Researcher: The target is the archaeal large ribosomal subunit protein uL23: MEKKARPASVWGAKKSAGRAAGRAETSSSFDPYAVLKAPLSTEKSIRQIEFENKLVFAVDRSATKRDVKRAVEQLFKVKVAAVNIQNAFQGTKRAYVRLASGSLASDVSADLGLI

The starting antibody Fv, numbered sequentially along each chain, is: VH: EVQLVESGGGLIQPGGSLRLSCVVSGFTVSGNRMSWIRQAPGKGLEWVSVIRISGVTLYADSVKGRFTISRDSSQNTLYLQMNSLRAEDTAVYYCARTKNYFDAWGQGTLVTVSS VL: DIQMTQSPSPLSASVGDRVTITCQASQDISSKLNWYQQKPGKAPKLLIHDASKLHAGVPSRFSGSGSGTDFTFTISSLQPEDIATYYCQQYYGLRWTFGGGTKVEIK

Folding the sequences together gives this model.
Amino acid sequence: MEKKARPASVWGAKKSAGRAAGRAETSSSFDPYAVLKAPLSTEKSIRQIEFENKLVFAVDRSATKRDVKRAVEQLFKVKVAAVNIQNAFQGTKRAYVRLASGSLASDVSADLGLI
Amino acid sequence: EVQLVESGGGLIQPGGSLRLSCVVSGFTVSGNRMSWIRQAPGKGLEWVSVIRISGVTLYADSVKGRFTISRDSSQNTLYLQMNSLRAEDTAVYYCARTKNYFDAWGQGTLVTVSS
Amino acid sequence: DIQMTQSPSPLSASVGDRVTITCQASQDISSKLNWYQQKPGKAPKLLIHDASKLHAGVPSRFSGSGSGTDFTFTISSLQPEDIATYYCQQYYGLRWTFGGGTKVEIK
Repeated sequence: MEKKARPASVWGAKKSAGRAAGRAETSSSFDPYAVLKAPLSTEKSIRQIEFENKLVFAVDRSATKRDVKRAVEQLFKVKVAAVNIQNAFQGTKRAYVRLASGSLASDVSADLGLI
Repeated sequence: EVQLVESGGGLIQPGGSLRLSCVVSGFTVSGNRMSWIRQAPGKGLEWVSVIRISGVTLYADSVKGRFTISRDSSQNTLYLQMNSLRAEDTAVYYCARTKNYFDAWGQGTLVTVSS
Repeated sequence: DIQMTQSPSPLSASVGDRVTITCQASQDISSKLNWYQQKPGKAPKLLIHDASKLHAGVPSRFSGSGSGTDFTFTISSLQPEDIATYYCQQYYGLRWTFGGGTKVEIK
């Protein structure tokens, strides 16, 4: 069966079948500022910095755990161990970012002026 | 006595490049967060960039990809490399010591981008 | 980016008047807002940080209040040396932004 000369919609489907991420229209550049909006400095988040090695960010509503991990690692030059997403009422989304043992949330937080 | 002195401003054609310097005394450039802020003639203030104690840098969207903030701790000097200059980059450029606010400023250096 | 809208601009007042400048953020920025004074030909000078905290050496006639999206800067009794442009600035976001400025003039 001959594949058509490239009806754009049909040609790519076979080789991209089964991709879990649905990111077919990937741009050549990732913008971490589109993902991370602001660091949060509540009483709880400051305790999480010290005792849980976690940073808390307000993030874009469309941000995934993968996006947040990538943005944090890129902007702050750290390794991320885990990301948890909290969807808040009124369209705000928070990301709780635990850093790997070789990176300290307290250093990043001091660098950001949170502590 | 805290003192910040900017230099390197001047007249340049669109598409050109300039490097601004800010010589600091009274504190260490590497022990503080440092920013560039600009002000177009007759206009308001615009934050341009920060370099943090860790060396992590952030940029305003208007200059991202064209400007590079850097520092040299041995000379206690902050730099701003400006490439692909445009008419809208015409401004007085200030360097400033950065907390969660700007508590020490230089006198500014004028950059004019004009044909 | 977070947009900061200042009003009024310009503002004319007499010596001794109470002067009020407002700053509105495009989103909730908590109390992460600073106020600066800039006199002609000079670099800006920090007056108030974190919405209401007076910076060291700043006269007590300057004050600030607000949180969330709406902030107010007040000069309780305008003095001749207060002729300047005043800017608000947010530090809530990763990218920092200033208001457009309010020029205060003596009538």

Modeller: Every structure and outcome here comes from a prediction model, so real binding may differ.

Researcher: What does N to Y at position 100 of VH do? This CDR-H3 asparagine hydrogen-bonds to the backbone of target G113.

Modeller: Predicted affinity decreases sharply, and the model cannot place the antibody reliably. Tyrosine may be too bulky to reproduce the short amide's bond to that target loop.

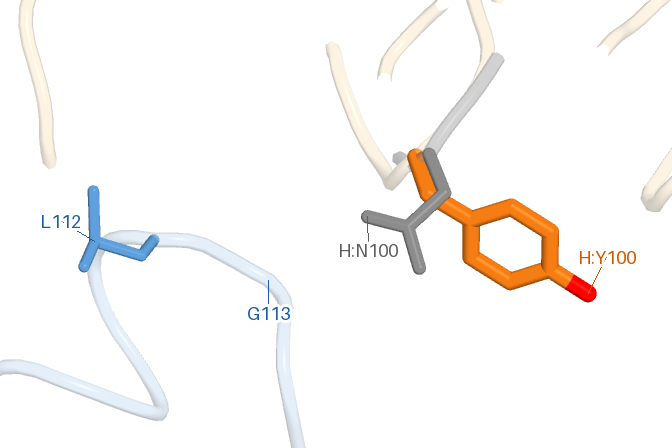
VH N to Y at position 100 beside target L112 and G113, with the old side chain gray, the new one orange and target residues blue. Dashes in these pictures mark polar contacts in a single prediction; the discussion ignores those that don't recur across predictions.

Researcher: What about S to I at position 54 of VH, with Y to G at position 92 of VL? The serine's side chain and backbone hydrogen-bond to target D111, while the tyrosine rests against target A38 and L40.

Modeller: Predicted binding is far weaker, with no dependable binding position. Isoleucine lacks the hydroxyl and glycine removes the ring, so either could be responsible.

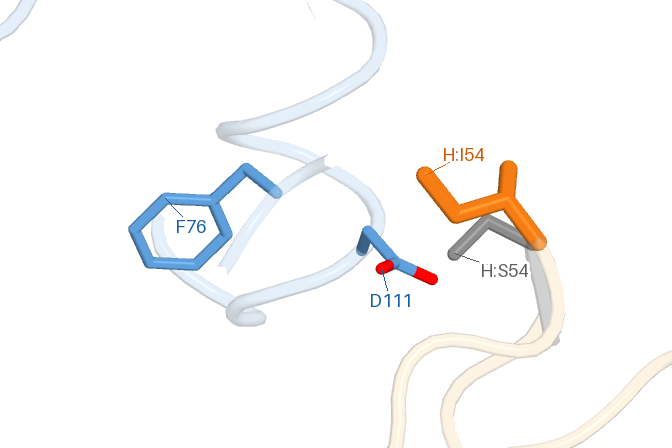
VH S to I at position 54, overlaid on the earlier pose, near target F76 and D111.

Researcher: And L to F at position 94 of VL? This CDR-L3 leucine touches target L36 and P39, and its backbone bonds to that of target K37.

Modeller: Predicted binding is improved, and this becomes the parent sequence. Phenylalanine keeps the backbone bond and reaches target Y33, L36, K37, A38, P39, F57, F76 and L112. Covering this largely hydrophobic patch probably outweighs the contacts that VH V56, Y59 and K64 lose.

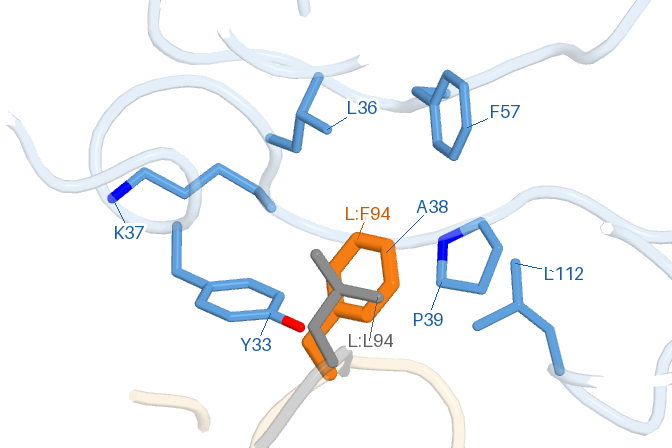
VL L to F at position 94 among target Y33, L36, K37, A38, P39, F57 and L112.

Researcher: In this parent, VH R52 hydrogen-bonds to target Y33 and lies against target D111 and L112. What follows from R to L at position 52?

Modeller: Predicted affinity increases, so the change is carried forward. Leucine touches only target D111, and VL F94 loses target Y33. However, VH V56 regains target F76, VH L58 reaches target L75, and the VH Y59 backbone bonds to target Y33 again. A compact, nonpolar side chain may let CDR-H2 settle more closely.

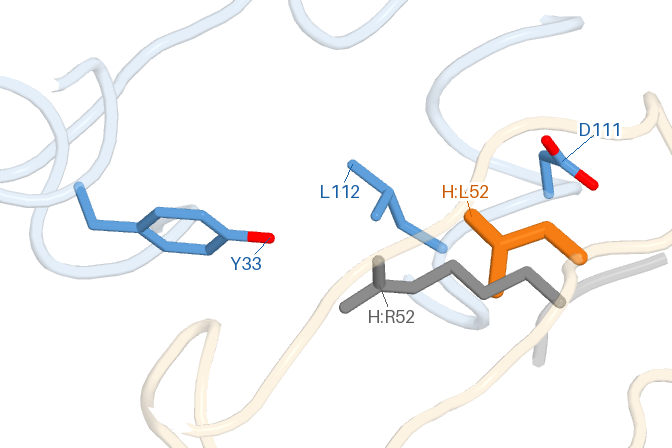
VH R to L at position 52 with target Y33, D111 and L112.

Researcher: How does V to F at position 56 of VH fare with Y to F at position 92 of VL? The valine meets target F76, and the tyrosine meets target A38 and L40.

Modeller: The pair is predicted to weaken binding greatly. Both rings retain those partners and VH F56 adds target L75, but the antibody shifts and VH L58 loses that same leucine. Crowding or the missing hydroxyl could matter; this variant cannot separate them.

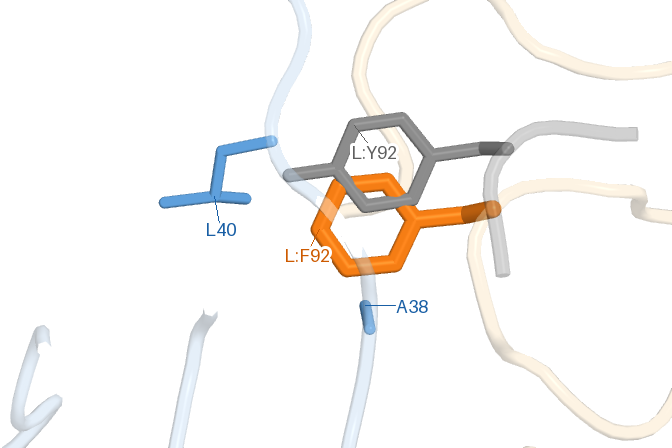
VL Y to F at position 92 next to target A38 and L40.

Researcher: What happens with S to N at position 54 of VH, where serine makes two hydrogen bonds to target D111?

Modeller: Predicted binding is much reduced. Asparagine keeps both bonds and adds contact with that aspartate, so the contacts do not explain the loss. The site may simply prefer a smaller side chain.

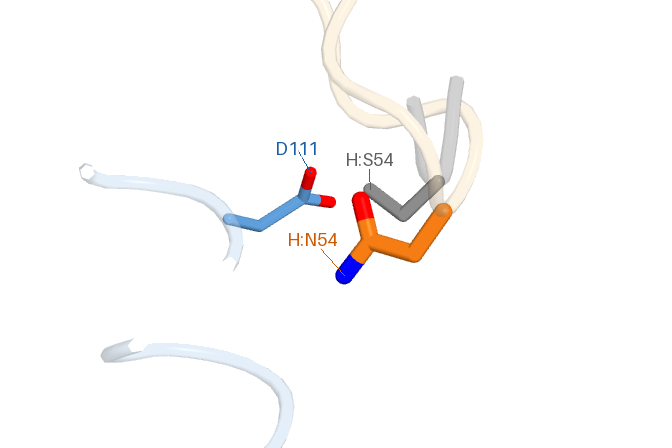
VH S to N at position 54 beside target D111.

Researcher: And K to R at position 99 of VH? The lysine has no consistent contact with the target.

Modeller: Predicted binding is essentially unchanged, and the parent keeps lysine. Arginine preserves the charge and likewise finds no lasting partner.

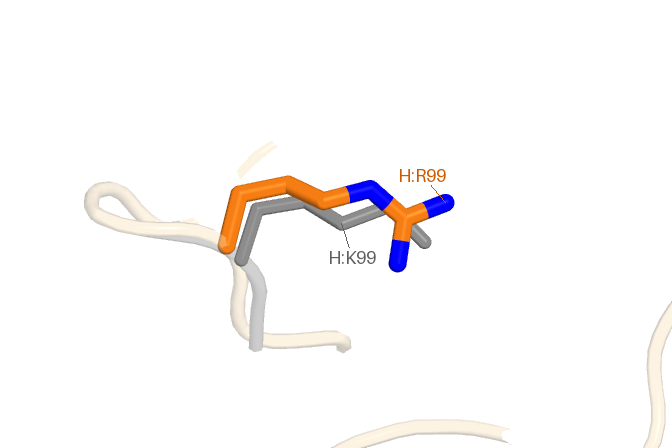
VH K to R at position 99, with no target residue close enough to show.

Researcher: What about S to G at position 30 and F to L at position 94, both in VL? The serine makes no lasting target contact, while the phenylalanine covers the hydrophobic patch and bonds through its backbone to target K37.

Modeller: Together they are predicted to boost binding, and both enter the parent sequence. The antibody repositions, with leucine keeping just target L36 and the backbone bond, and glycine still making no steady contact. The contacts offer no clear explanation. Glycine might relax CDR-L1, or leucine might suit the altered CDR-H2, but neither change can be credited alone.

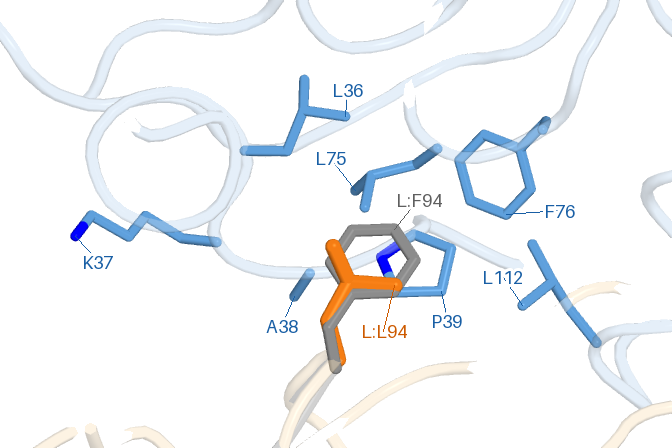
VL F to L at position 94 among target L36, K37, A38, P39, L75, F76 and L112.

Researcher: VL G93 only grazes target K37, A38 and P39. What does G to I at position 93 do?

Modeller: Predicted affinity decreases steeply, leaving the complex's arrangement uncertain. CDR-L3 runs close to the target strand here, so a branched side chain probably lacks room, or the loop may need glycine's backbone freedom.

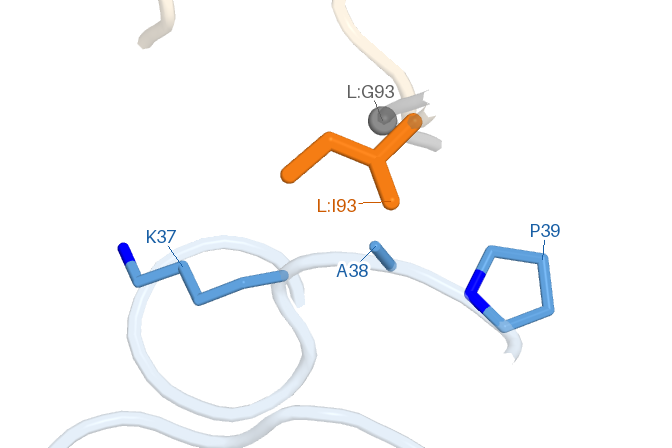
VL G to I at position 93, overlaid on the earlier pose, by target K37, A38 and P39.

Researcher: How about L to F at position 58 of VH with L to K at position 94 of VL? The first leucine touches target Y33 and L75; the second touches target L36 and has the backbone bond to target K37.

Modeller: This variant is predicted to diminish binding severely, and no trustworthy pose emerges. Lysine brings charge to a hydrophobic patch, and phenylalanine may crowd the target helices, though their separate effects are unknown.

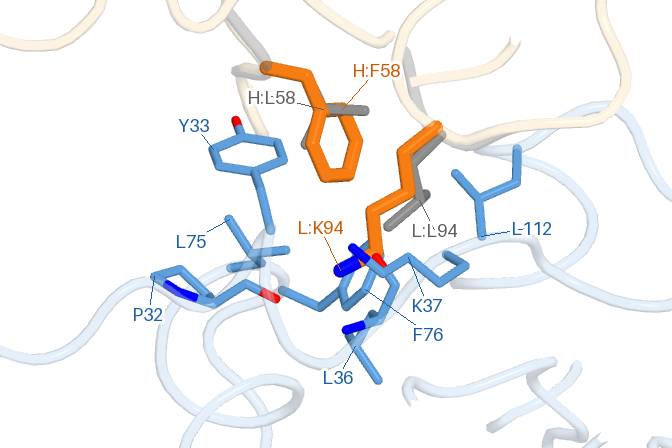
VL L to K at position 94 and VH L to F at position 58, overlaid on the earlier pose, with target residues including Y33, L36, K37 and L75.

Researcher: And Y to R at position 92 of VL, whose ring lies on target A38 and L40?

Modeller: Predicted binding is far weaker, without a reliable placement. A flexible, charged arginine is probably a poor substitute for a flat ring against these nonpolar side chains.

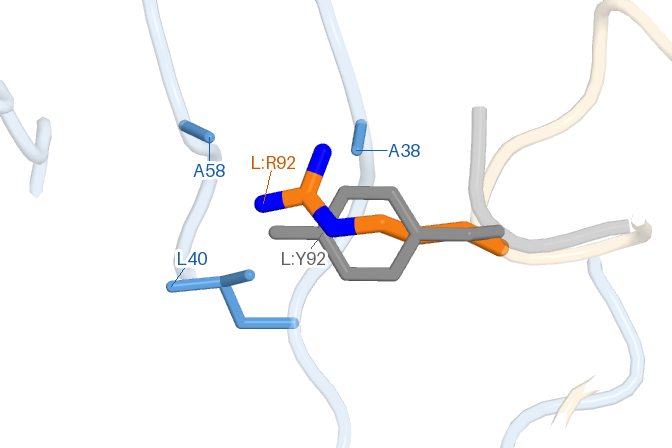
VL Y to R at position 92, overlaid on the earlier pose, near target A38, L40 and A58.

Researcher: What of L to Q at position 94 of VL, where leucine contacts target L36 and bonds through its backbone to target K37?

Modeller: Predicted affinity decreases markedly, and the model settles on no convincing complex. Glutamine could in principle make the same backbone bond, so the likely problem is a polar amide in hydrophobic surroundings. That also fits the variant with lysine here.

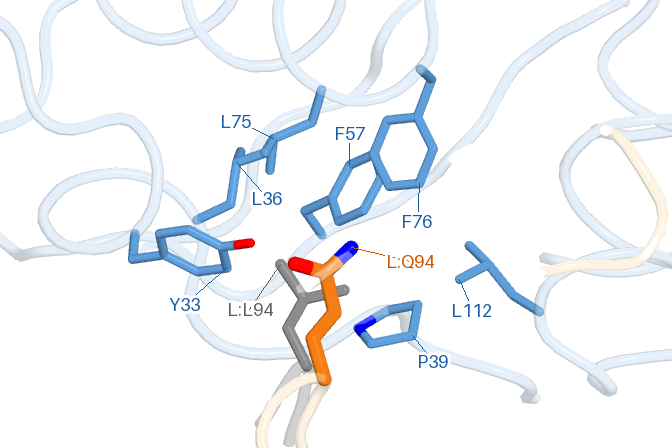
VL L to Q at position 94, overlaid on the earlier pose, among target residues including L36, P39, F57 and F76.

Researcher: What comes of R to F at position 33 and Y to F at position 59, both in VH? The arginine hydrogen-bonds to the backbone of target L112, and the tyrosine's backbone bonds to target Y33.

Modeller: Predicted binding is greatly reduced. VH F59 keeps its backbone bond, but VH F33 merely leans on target D111. The pose moves, and VH N100 loses its bond to target G113. Losing both bonds to the target's backbone is a plausible cause, although a contribution from position 59 cannot be excluded.

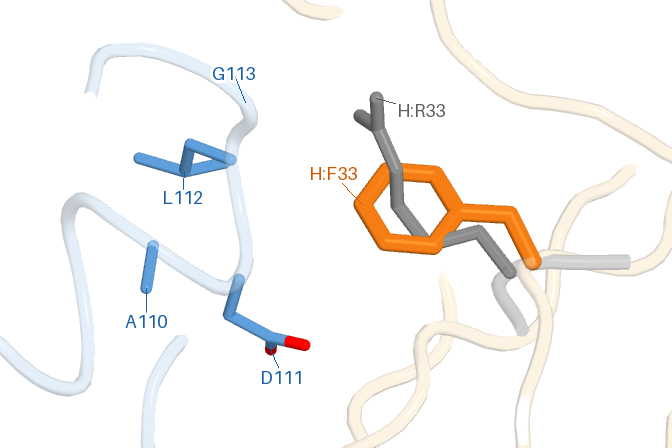
VH R to F at position 33 near target A110, D111, L112 and G113.

Researcher: And L to N at position 52 of VH, where leucine sits against target D111?

Modeller: That is predicted to weaken binding. Asparagine still touches target D111, but the antibody shifts: VH R33 gains a bond to that residue's backbone, while the VH I53 backbone loses its bond to the aspartate. Since leucine outperforms both arginine and asparagine, nonpolar character seems to help position this loop.

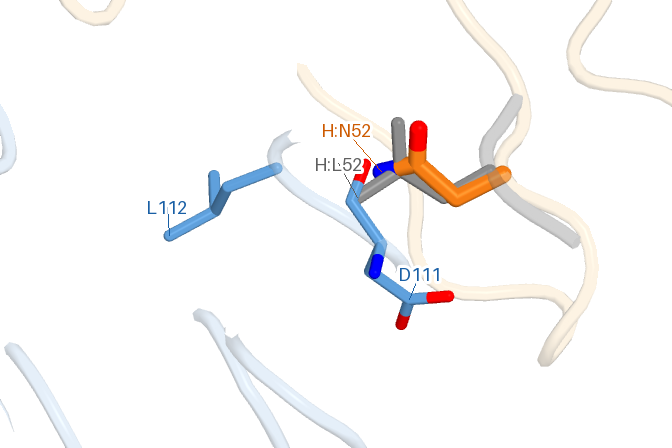
VH L to N at position 52 beside target D111 and L112.

Researcher: VH T57 just brushes target Y33. What does T to N at position 57 do?

Modeller: Predicted affinity stays about level, so threonine remains. The pose moves, yet asparagine's contact is equally marginal, suggesting this side chain contributes little.

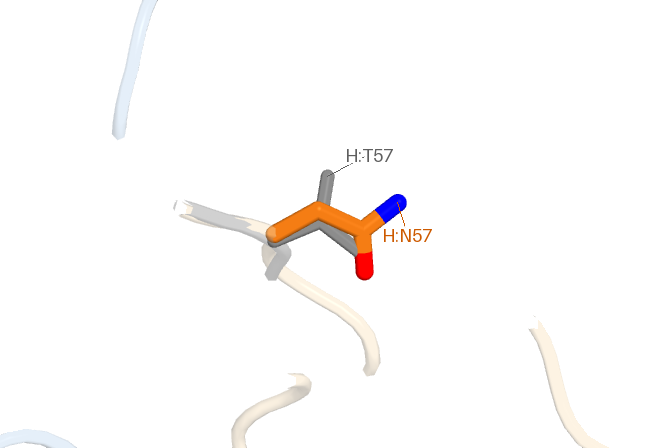
VH T to N at position 57, with no target residue near enough to draw.

Researcher: What about K to Q at position 32 of VL? The lysine hydrogen-bonds to target S41.

Modeller: Predicted binding is about the same, and the parent sequence stands. The antibody shifts and glutamine makes no persistent contact, so the bond to that target loop appears dispensable.

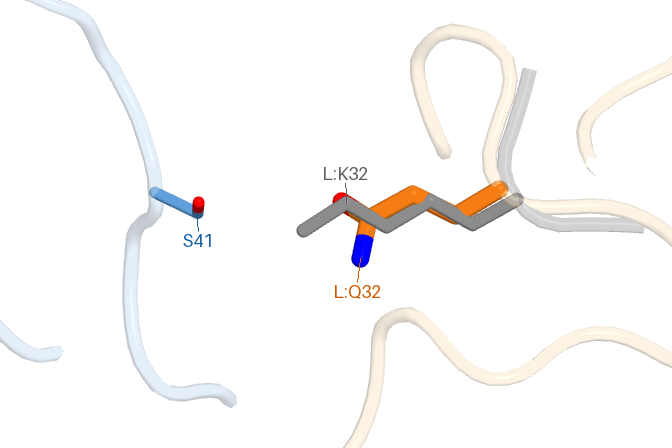
VL K to Q at position 32 near target S41.

Researcher: Which design is best overall?

Modeller: The one with R to L at position 52 of VH and S to G at position 30 of VL, with VL position 94 back at leucine. Its modelled interface is confident, and its predicted binding is far stronger than at the start: VH: EVQLVESGGGLIQPGGSLRLSCVVSGFTVSGNRMSWIRQAPGKGLEWVSVILISGVTLYADSVKGRFTISRDSSQNTLYLQMNSLRAEDTAVYYCARTKNYFDAWGQGTLVTVSS VL: DIQMTQSPSPLSASVGDRVTITCQASQDIGSKLNWYQQKPGKAPKLLIHDASKLHAGVPSRFSGSGSGTDFTFTISSLQPEDIATYYCQQYYGLRWTFGGGTKVEIK

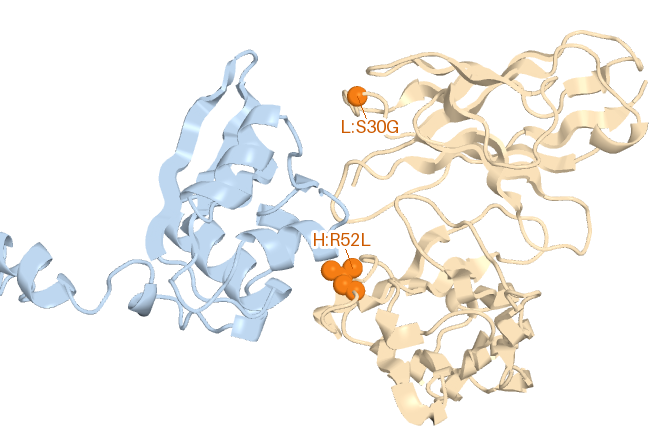
The whole final complex, with the target pale blue, the binder pale orange and side chains that differ from the start as orange spheres.

Researcher: What does this target want from a binder?

Modeller: Along the target's L36 to L40 stretch, the predictions favor aromatic VL Y92, tiny VL G93, and a hydrophobic leucine or phenylalanine at VL position 94, whose backbone pairs with target K37.

Around target D111 to G113, they favor nonpolar VH L52, small VH S54, and hydrogen bonds from VH R33, VH N100 and the VH I53 backbone. The best design also keeps VH V56 and L58 against target F76, L75 and Y33, and a salt bridge from VH K64 to target D31, though these are not tested individually.

The predictions argue against extra bulk at VH positions 54 and 100 or VL position 93, arginine at VL position 92, and polar side chains at VH position 52 or VL position 94. Conservative changes look tolerable at VH positions 57 and 99 and VL position 32, and additional contacts alone do not guarantee stronger predicted binding.